Designing a minibinder against a coral TIR domain

A phenylalanine on a loop stood out at this site, with a second one close by and acidic residues scattered around them. It belonged to our target, the CD-NTase-associated protein 12/Pycsar effector protein TIR domain-containing protein from Scleractinia.

The target sequence was: MTGPDKSRVVKDQQSCPPTCCFLYTQADKSRCEELRDYLQGKLASLVDIITVDDALAEDSTLEDELFQSRCVLLVYTQDSEKHLQEGTFDFDLDYVLFDGSITKAFLEQDEVVGKVIGIHFGWRPDQWLYDRLPKRIFHVSETLDFKDNPKVAQIVDTIKGIVKKKK

The starting binder, 85 residues long, was: SSKLLELFKEKLKETIENEETLKLINEKLDEKERNTPDEEAAEFIIRVAKLHSREVYDFLKKAAKEEAEKDNLGKVVLKIIEANQ

Backbone model:
């Protein structure tokens, strides 16, 4: 008796880069899209930086994508803080970009918080977030081009470090 | 009105704690049902579910399967979900 004469399984998943989920609200969209494009250029094929729209395009949920992503970038501003504190949805017309309750619940999980990087543009996060993300919250000054901003360079290095450790 | 939408609203009431958020979502859902083609309304419903949680999305998939023969919005929701699989 022999085992099945099965075809070999090719795992396309192994050829895809790990993902980094980039979370922001509509109020910050323009600046965040510029930052995403810059970071993606610096990270090339090491990681694929995805938005909520990219995550929701497949048969999955935001909750699933946050859990499965190798890295999560959270932009923390006055607007996102309000949604996190109140557990509210961020709407842009018919376009929902952010669920404050699910995102807050995700940030409270010890097993996944190590992959989260906080980014703010001057609105200082609550002390709770600093305690939660030690040495992983970066103030990206709006007065410097990204290429000249040492905090942006640190974000790139931190992402690389997170991706390396998860392997 | 759509039975699928009624079931979905009941599920959101169980899972969304913020009353102002729930009211806003329900108002947008009603507006979509009344004022847009079923495909656009279905896409909005699906996006709300996917953004919120696996639990709510799984509920929507099950409810759409059960209501597809009785409810045109349910039929369209199911069609879109199956196209994404």
């Amino acid at each position: 008796m022999t085992g099945p004469d099965k075809s070999r399984v090719v795992k396309d998943q192994q050829s895809c880069p790990p993902t980094c989920c980039f979370l922001y609200t509509q109020a910050d969209k323009s600046r965040c899209e510029e930052l995403r494009d810059y970071l993606q250029g610096k990270l090339a094929s090491l990681v694929d930086i995805i938005t909520v729209d990219d995550a929701l395009a497949e048969d999955s949920t935001l909750e699933d994508e946050l859990f499965q992503s190798r890295c999560v970038l959270l932009v923390y501003t006055q607007d996102s803080e309000k949604h996190l504190q109140e557990g509210t949805f961020d709407f842009d017309l018919d376009y929902v970009l952010f669920d404050g309750s699910i995102t807050k619940a995700f940030l409270e999980q010890d097993e996944v918080v190590g992959k989260v990087i906080g980014i703010h543009f001057g609105w200082r996060p609550d002390q709770w977030l600093y305690d939660r993300l030690p040495k992983r919250i970066f103030h990206v000054s709006e007065t410097l081009d990204f290429k000249d901003n040492p905090k942006v360079a640190q974000i790139v290095d931190t992402i690389k470090g997170i991706v390396k450790k998860k392997k | 009105s759509s039975k699928l939408l009624e079931l979905f609203k009941e599920k959101l009431k169980e899972t969304i704690e913020n009353e102002e958020t729930l009211k806003l979502i329900n108002e947008k859902l009603d507006e979509k049902e009344r004022n847009t083609p079923d495909e656009e309304a279905a896409e909005f419903i699906i996006r709300v579910a996917k953004l919120h949680s696996r639990e709510v999305y799984d509920f929507l998939k099950k409810a759409a399967k059960e209501e597809a023969e009785k409810d045109n919005l349910g039929k369209v929701v199911l069609k879109i979900i199956e196209a994404n699989q």

That phenylalanine was F89, and its neighbor was F91. Binder helix 2 lay against the pair, helix 3 ran past target L56 and the loop from D94 to D99, and helix 4 faced target D59 through D64. All structures and binding outcomes here were computed, and none was checked by experiment. Each variant was built on, and compared with, the best design up to that point, which I will call the parent sequence.

1. According to the structural model, K50Y+Q85R sharply decreased binding to the target. Binder K50, in helix 3, had hydrogen-bonded to the backbone of target L56 and E58, while the terminal Q85 only grazed target D59. The variant could not be placed reliably. Losing the lysine was a reasonable suspect, but the two mutations were not separated.

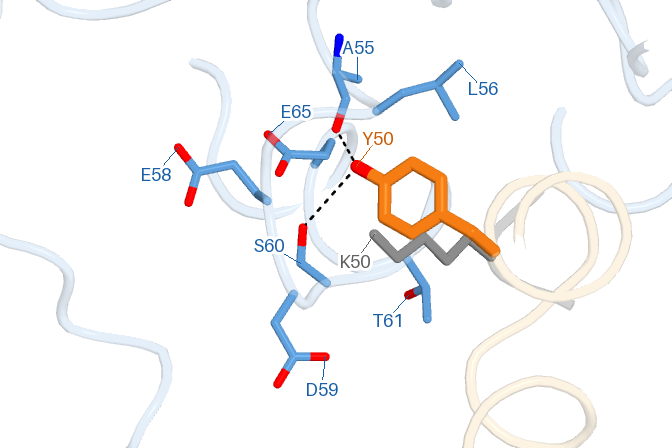
K50Y is shown near target L56, E58 and T61, with the old side chain gray, the new one orange and target residues blue. These views use one predicted model apiece and draw its polar contacts as dashes; the text counts only contacts that most of the models share.

2. K50R+Y57Q probably impaired binding severely. Arginine kept the positive charge at binder position 50, though on a broader tip. In helix 4, glutamine replaced a tyrosine that had hydrogen-bonded to target D59 and rested against T61. No trustworthy complex emerged, and either mutation could have been responsible.

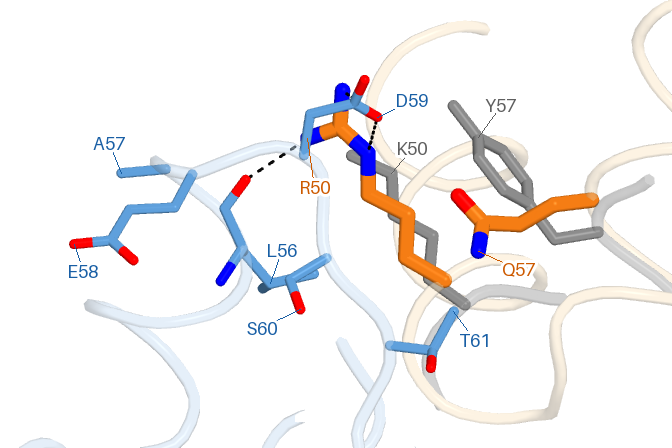
K50R+Y57Q is shown with target L56, E58, D59 and T61.

3. With H52M in place, the binder plausibly bound the target worse. The histidine, in helix 3, had leaned on target F89 and hydrogen-bonded to D99. Methionine kept the nonpolar contact but could not donate that bond, which may explain the decline. Binder T21 also lost touch with target T88, and binder L51 with target F89 and F98.

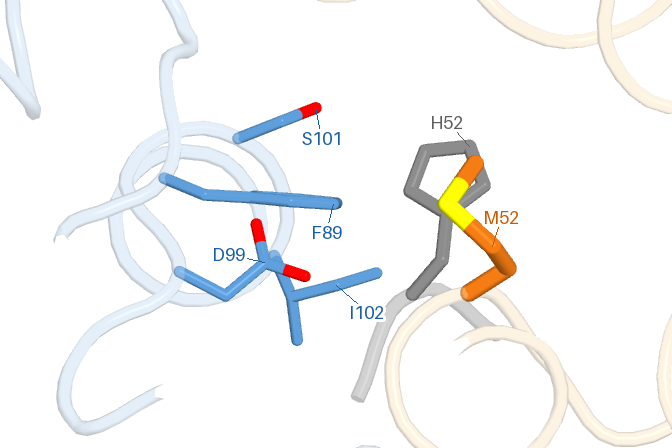
H52M is shown with target F89, D99, S101 and I102.

4. With L51I installed, the design was predicted to be a superior binder. The helix 3 leucine had touched target L56, L62, F89, V96, F98 and D99. Isoleucine kept L56, V96 and D99, gave up the others and reached L97. Its branch near the backbone may have fitted this largely hydrophobic patch better. L51I was carried forward.

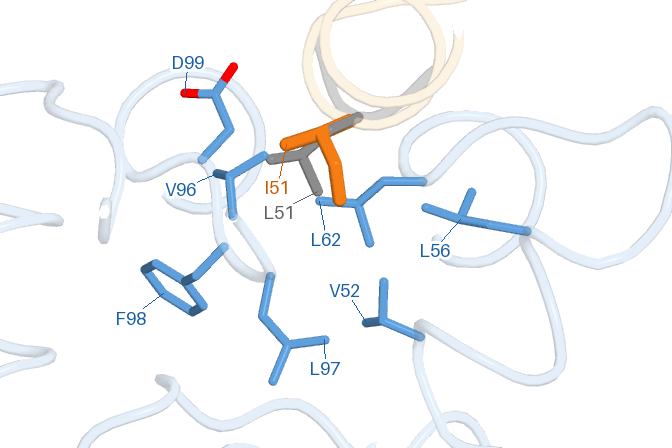
L51I is shown among target L56, L62, V96, L97, F98 and D99.

5. From what the model said, I51V+H52K likely diminished binding. The shorter valine retained target V96 and D99 but no longer reached L56 or L97. The lysine stayed against target F89, formed a salt bridge with D99 and hydrogen-bonded to S101. The cost could have come from thinner packing, from losing the histidine ring, or from both.

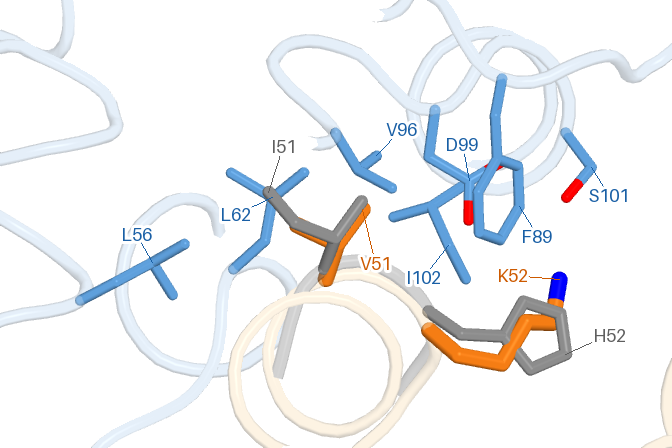
I51V+H52K is shown with target L56, F89, V96, D99 and S101.

6. The binder bearing H52R was expected to stick to the target far less well than the parent sequence. Yet arginine kept target F89, made a salt bridge with D99 and hydrogen-bonded to S101, while binder R54 gained contact with target T61. These contacts did not explain the loss; perhaps the position suited a compact ring better than a long, charged chain.

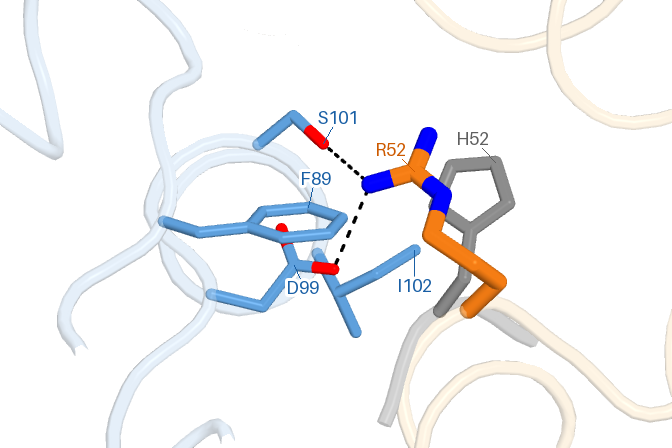
H52R is shown beside target F89, D99 and S101.

7. According to the structural model, I51H decreased binding. Histidine touched target V52, L56, Y95 and V96 and bonded to the V96 backbone, and new contacts appeared elsewhere. However, binder R47 lost its own bond to that backbone and its salt bridge to target D53, and binder K50 lost its bond to target L56. The polar ring seemed to be accommodated at its neighbors' expense.

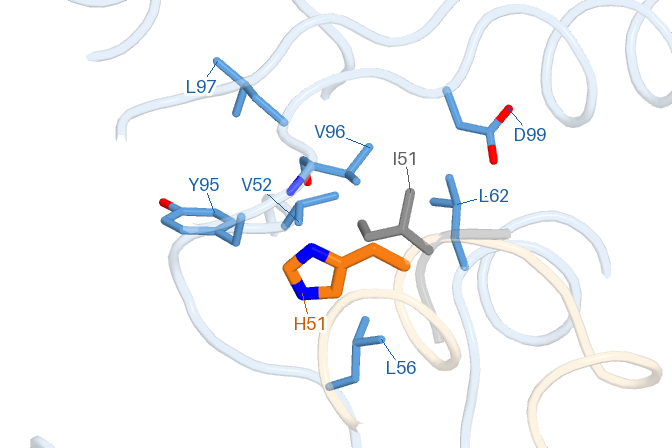
I51H is shown with target V52, L56, Y95 and V96.

8. K50Y+I51W probably impaired binding greatly. In the parent sequence, these helix 3 neighbors both lay against target L56, with the lysine also bonding to the target backbone. Two bulky aromatic rings may have crowded that spot, although there was no dependable model of the complex to confirm it.

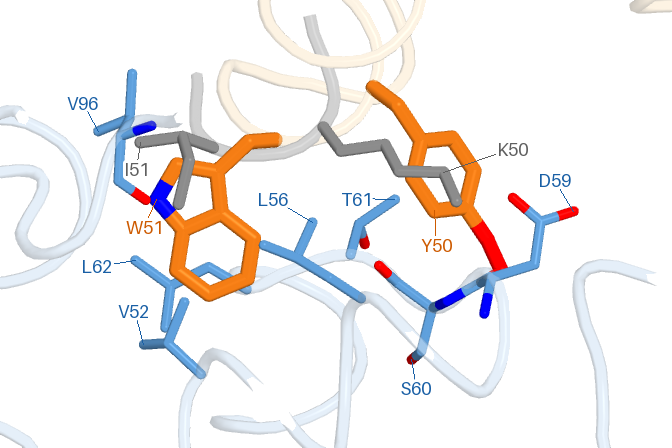
K50Y+I51W is shown with target L56, T61, L62 and V96.

9. With Y57W in place, the binder plausibly bound the target less well. Like tyrosine at this helix 4 position, tryptophan hydrogen-bonded to target D59 and rested on T61. The partners were unchanged, so they offered no explanation for why the larger ring fared worse.

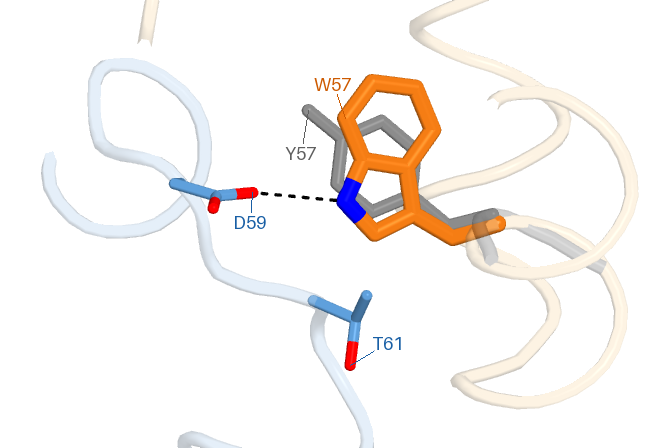
Y57W is shown beside target D59 and T61.

10. With R47K installed, the design was predicted to be a far inferior binder. The helix 3 arginine had formed a salt bridge with target D53, lain against Y95 and V96, and hydrogen-bonded to Y95 and the V96 backbone. Lysine merely touched target L56. Since the charge was conserved, the likely loss was arginine's reach and its flat guanidinium group, which can bond in several directions.

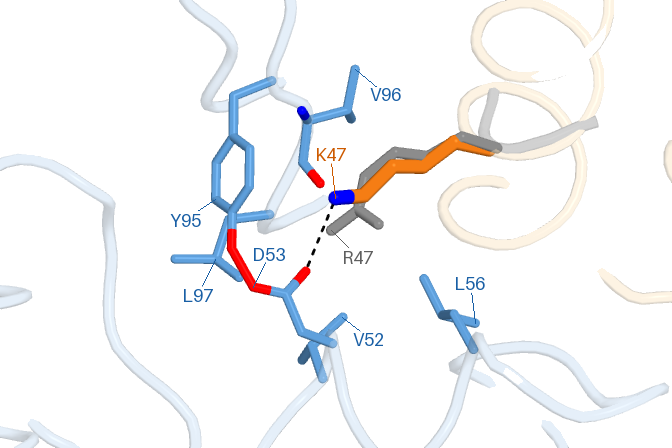
R47K is shown with target D53, L56, Y95 and V96.

11. From what the model said, I25Y+F44W likely diminished binding a great deal. The tyrosine in helix 2 still met target F89 and F91, while the tryptophan in helix 3 kept F91 but lost D94. Binder K32 also lost its salt bridge and packing with target D94. The added bulk may have shifted this edge of the interface, though neither mutation was tested alone.

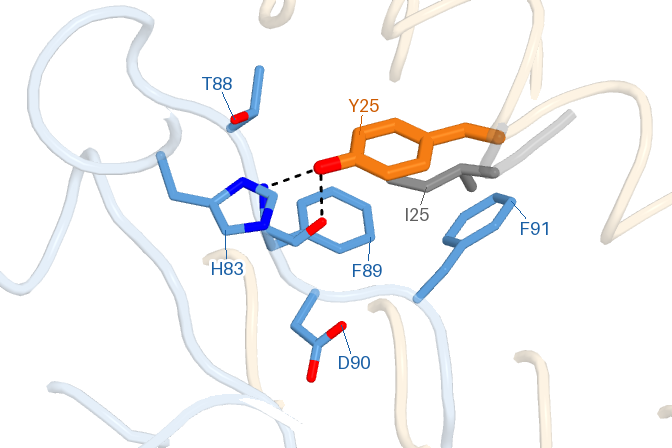
I25Y is shown near target F89 and F91, with the old binder laid onto the new pose.

12. The binder bearing H52I was expected to stick far more weakly than the parent sequence. Isoleucine still touched target F89 but gave up the hydrogen bond to D99, and neighboring binder I51 traded target L97 for F89. As with methionine, nonpolar contact alone appeared unable to replace the histidine.

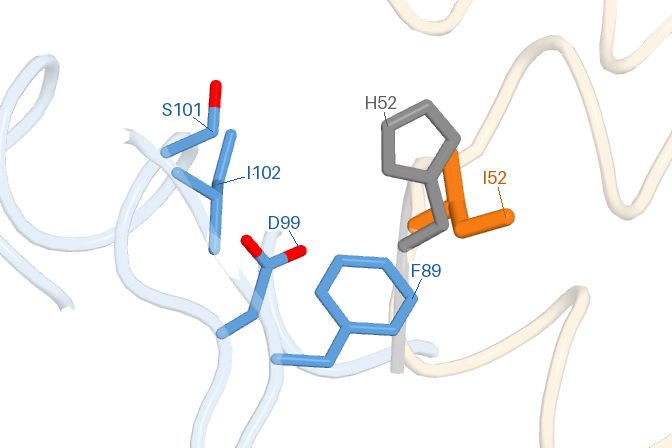
H52I is shown with target F89, D99 and I102.

13. According to the structural model, H52D+Q85I decreased binding. Aspartate remained against target F89 but put a negative charge near D99, where histidine had offered a hydrogen bond. At the binder's terminus, isoleucine touched target D59 as glutamine had in the parent sequence. Charge repulsion was a natural explanation, though this pair did not isolate it.

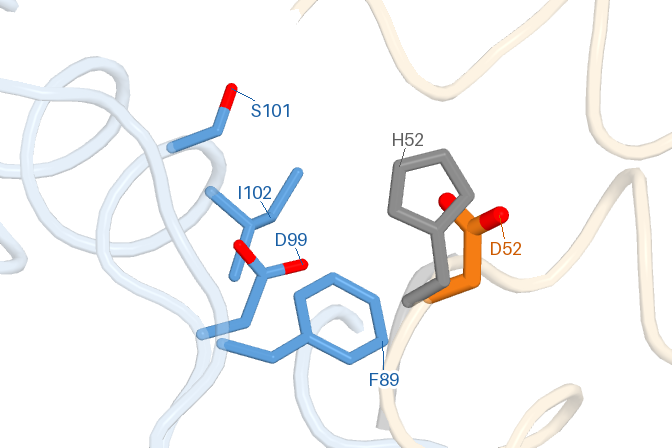
H52D is shown beside target F89, D99 and S101.

14. T21V+K50Y probably impaired binding badly. Binder T21, in helix 2, had rested on target F89, and binder K50 had gripped the backbone at target L56 and E58. The variant's placement was too uncertain to read contacts from. Every replacement of K50 so far had ended this way, which suggested that the lysine mattered, although it was never changed alone.

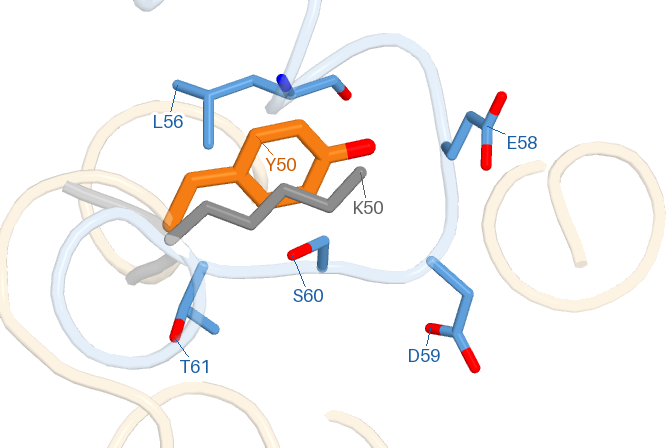
K50Y is shown near target L56, E58 and T61, with the variant laid onto the earlier design's pose.

15. With T21S+N84Q in place, the binder plausibly bound the target better. Serine eased away from target F89, only skimming it and T88. In helix 5, the longer glutamine settled against target D59, which asparagine had scarcely reached. Binder I51 also gained contact with target F89. Either mutation could have supplied the benefit, and both were carried forward.

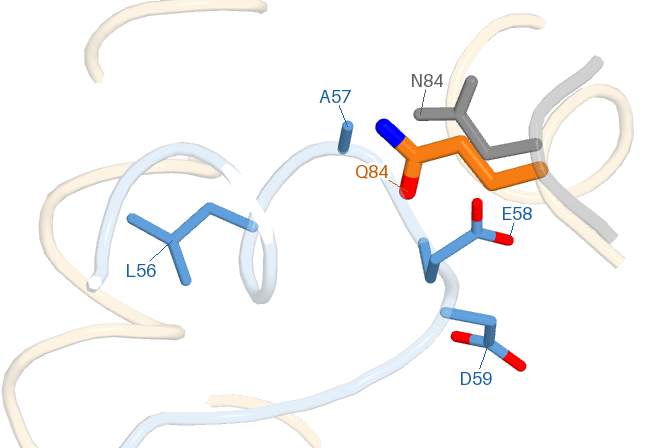
N84Q is shown with target A57, E58 and D59.

16. With V48I installed, the design was predicted to be a superior binder. The helix 3 valine had only brushed target F89 and F91, whereas isoleucine sat against F91. Its extra carbon presumably filled a small gap beside the aromatic ring, and the mutation was kept.

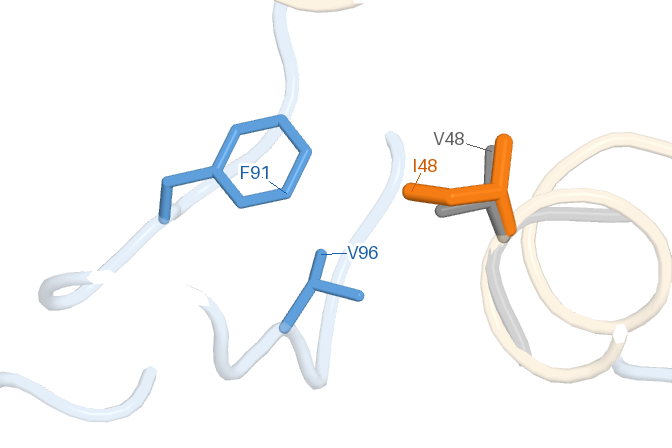
V48I is shown with target F91 and V96.

The best design overall therefore carried T21S+V48I+L51I+N84Q. It was predicted to bind far better than the starting design, and its interface was modelled with confidence.

Its sequence was: SSKLLELFKEKLKETIENEESLKLINEKLDEKERNTPDEEAAEFIIRIAKIHSREVYDFLKKAAKEEAEKDNLGKVVLKIIEAQQ

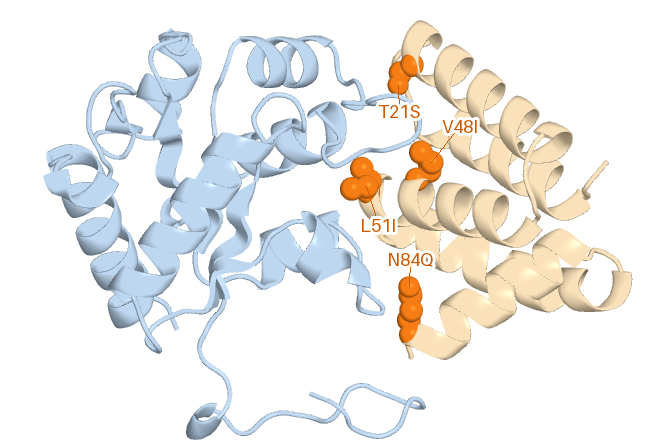
The whole final complex is shown with the target pale blue, the binder pale orange and the side chains changed by T21S+V48I+L51I+N84Q as orange spheres.

So what did this target want from a binder? The predictions favored an interface centered on helix 3: arginine at 47 for target D53, Y95 and V96, isoleucine at 48 for target F91, isoleucine at 51 for the patch around target L56 and V96, and histidine at 52 between target F89 and D99. With less certainty, they favored lysine at 50 to bond with the target backbone. Around that center, the preferred binder kept I25 and F44 at the phenylalanine loop, K28 and K32 near target D94, and Y57 at target D59, and it paired serine at 21 with glutamine at 84.

The predictions went against variants that added aromatic bulk, shortened R47, or replaced H52, even when the replacement made a new salt bridge. They favored small adjustments of shape and length that left the polar anchors in place.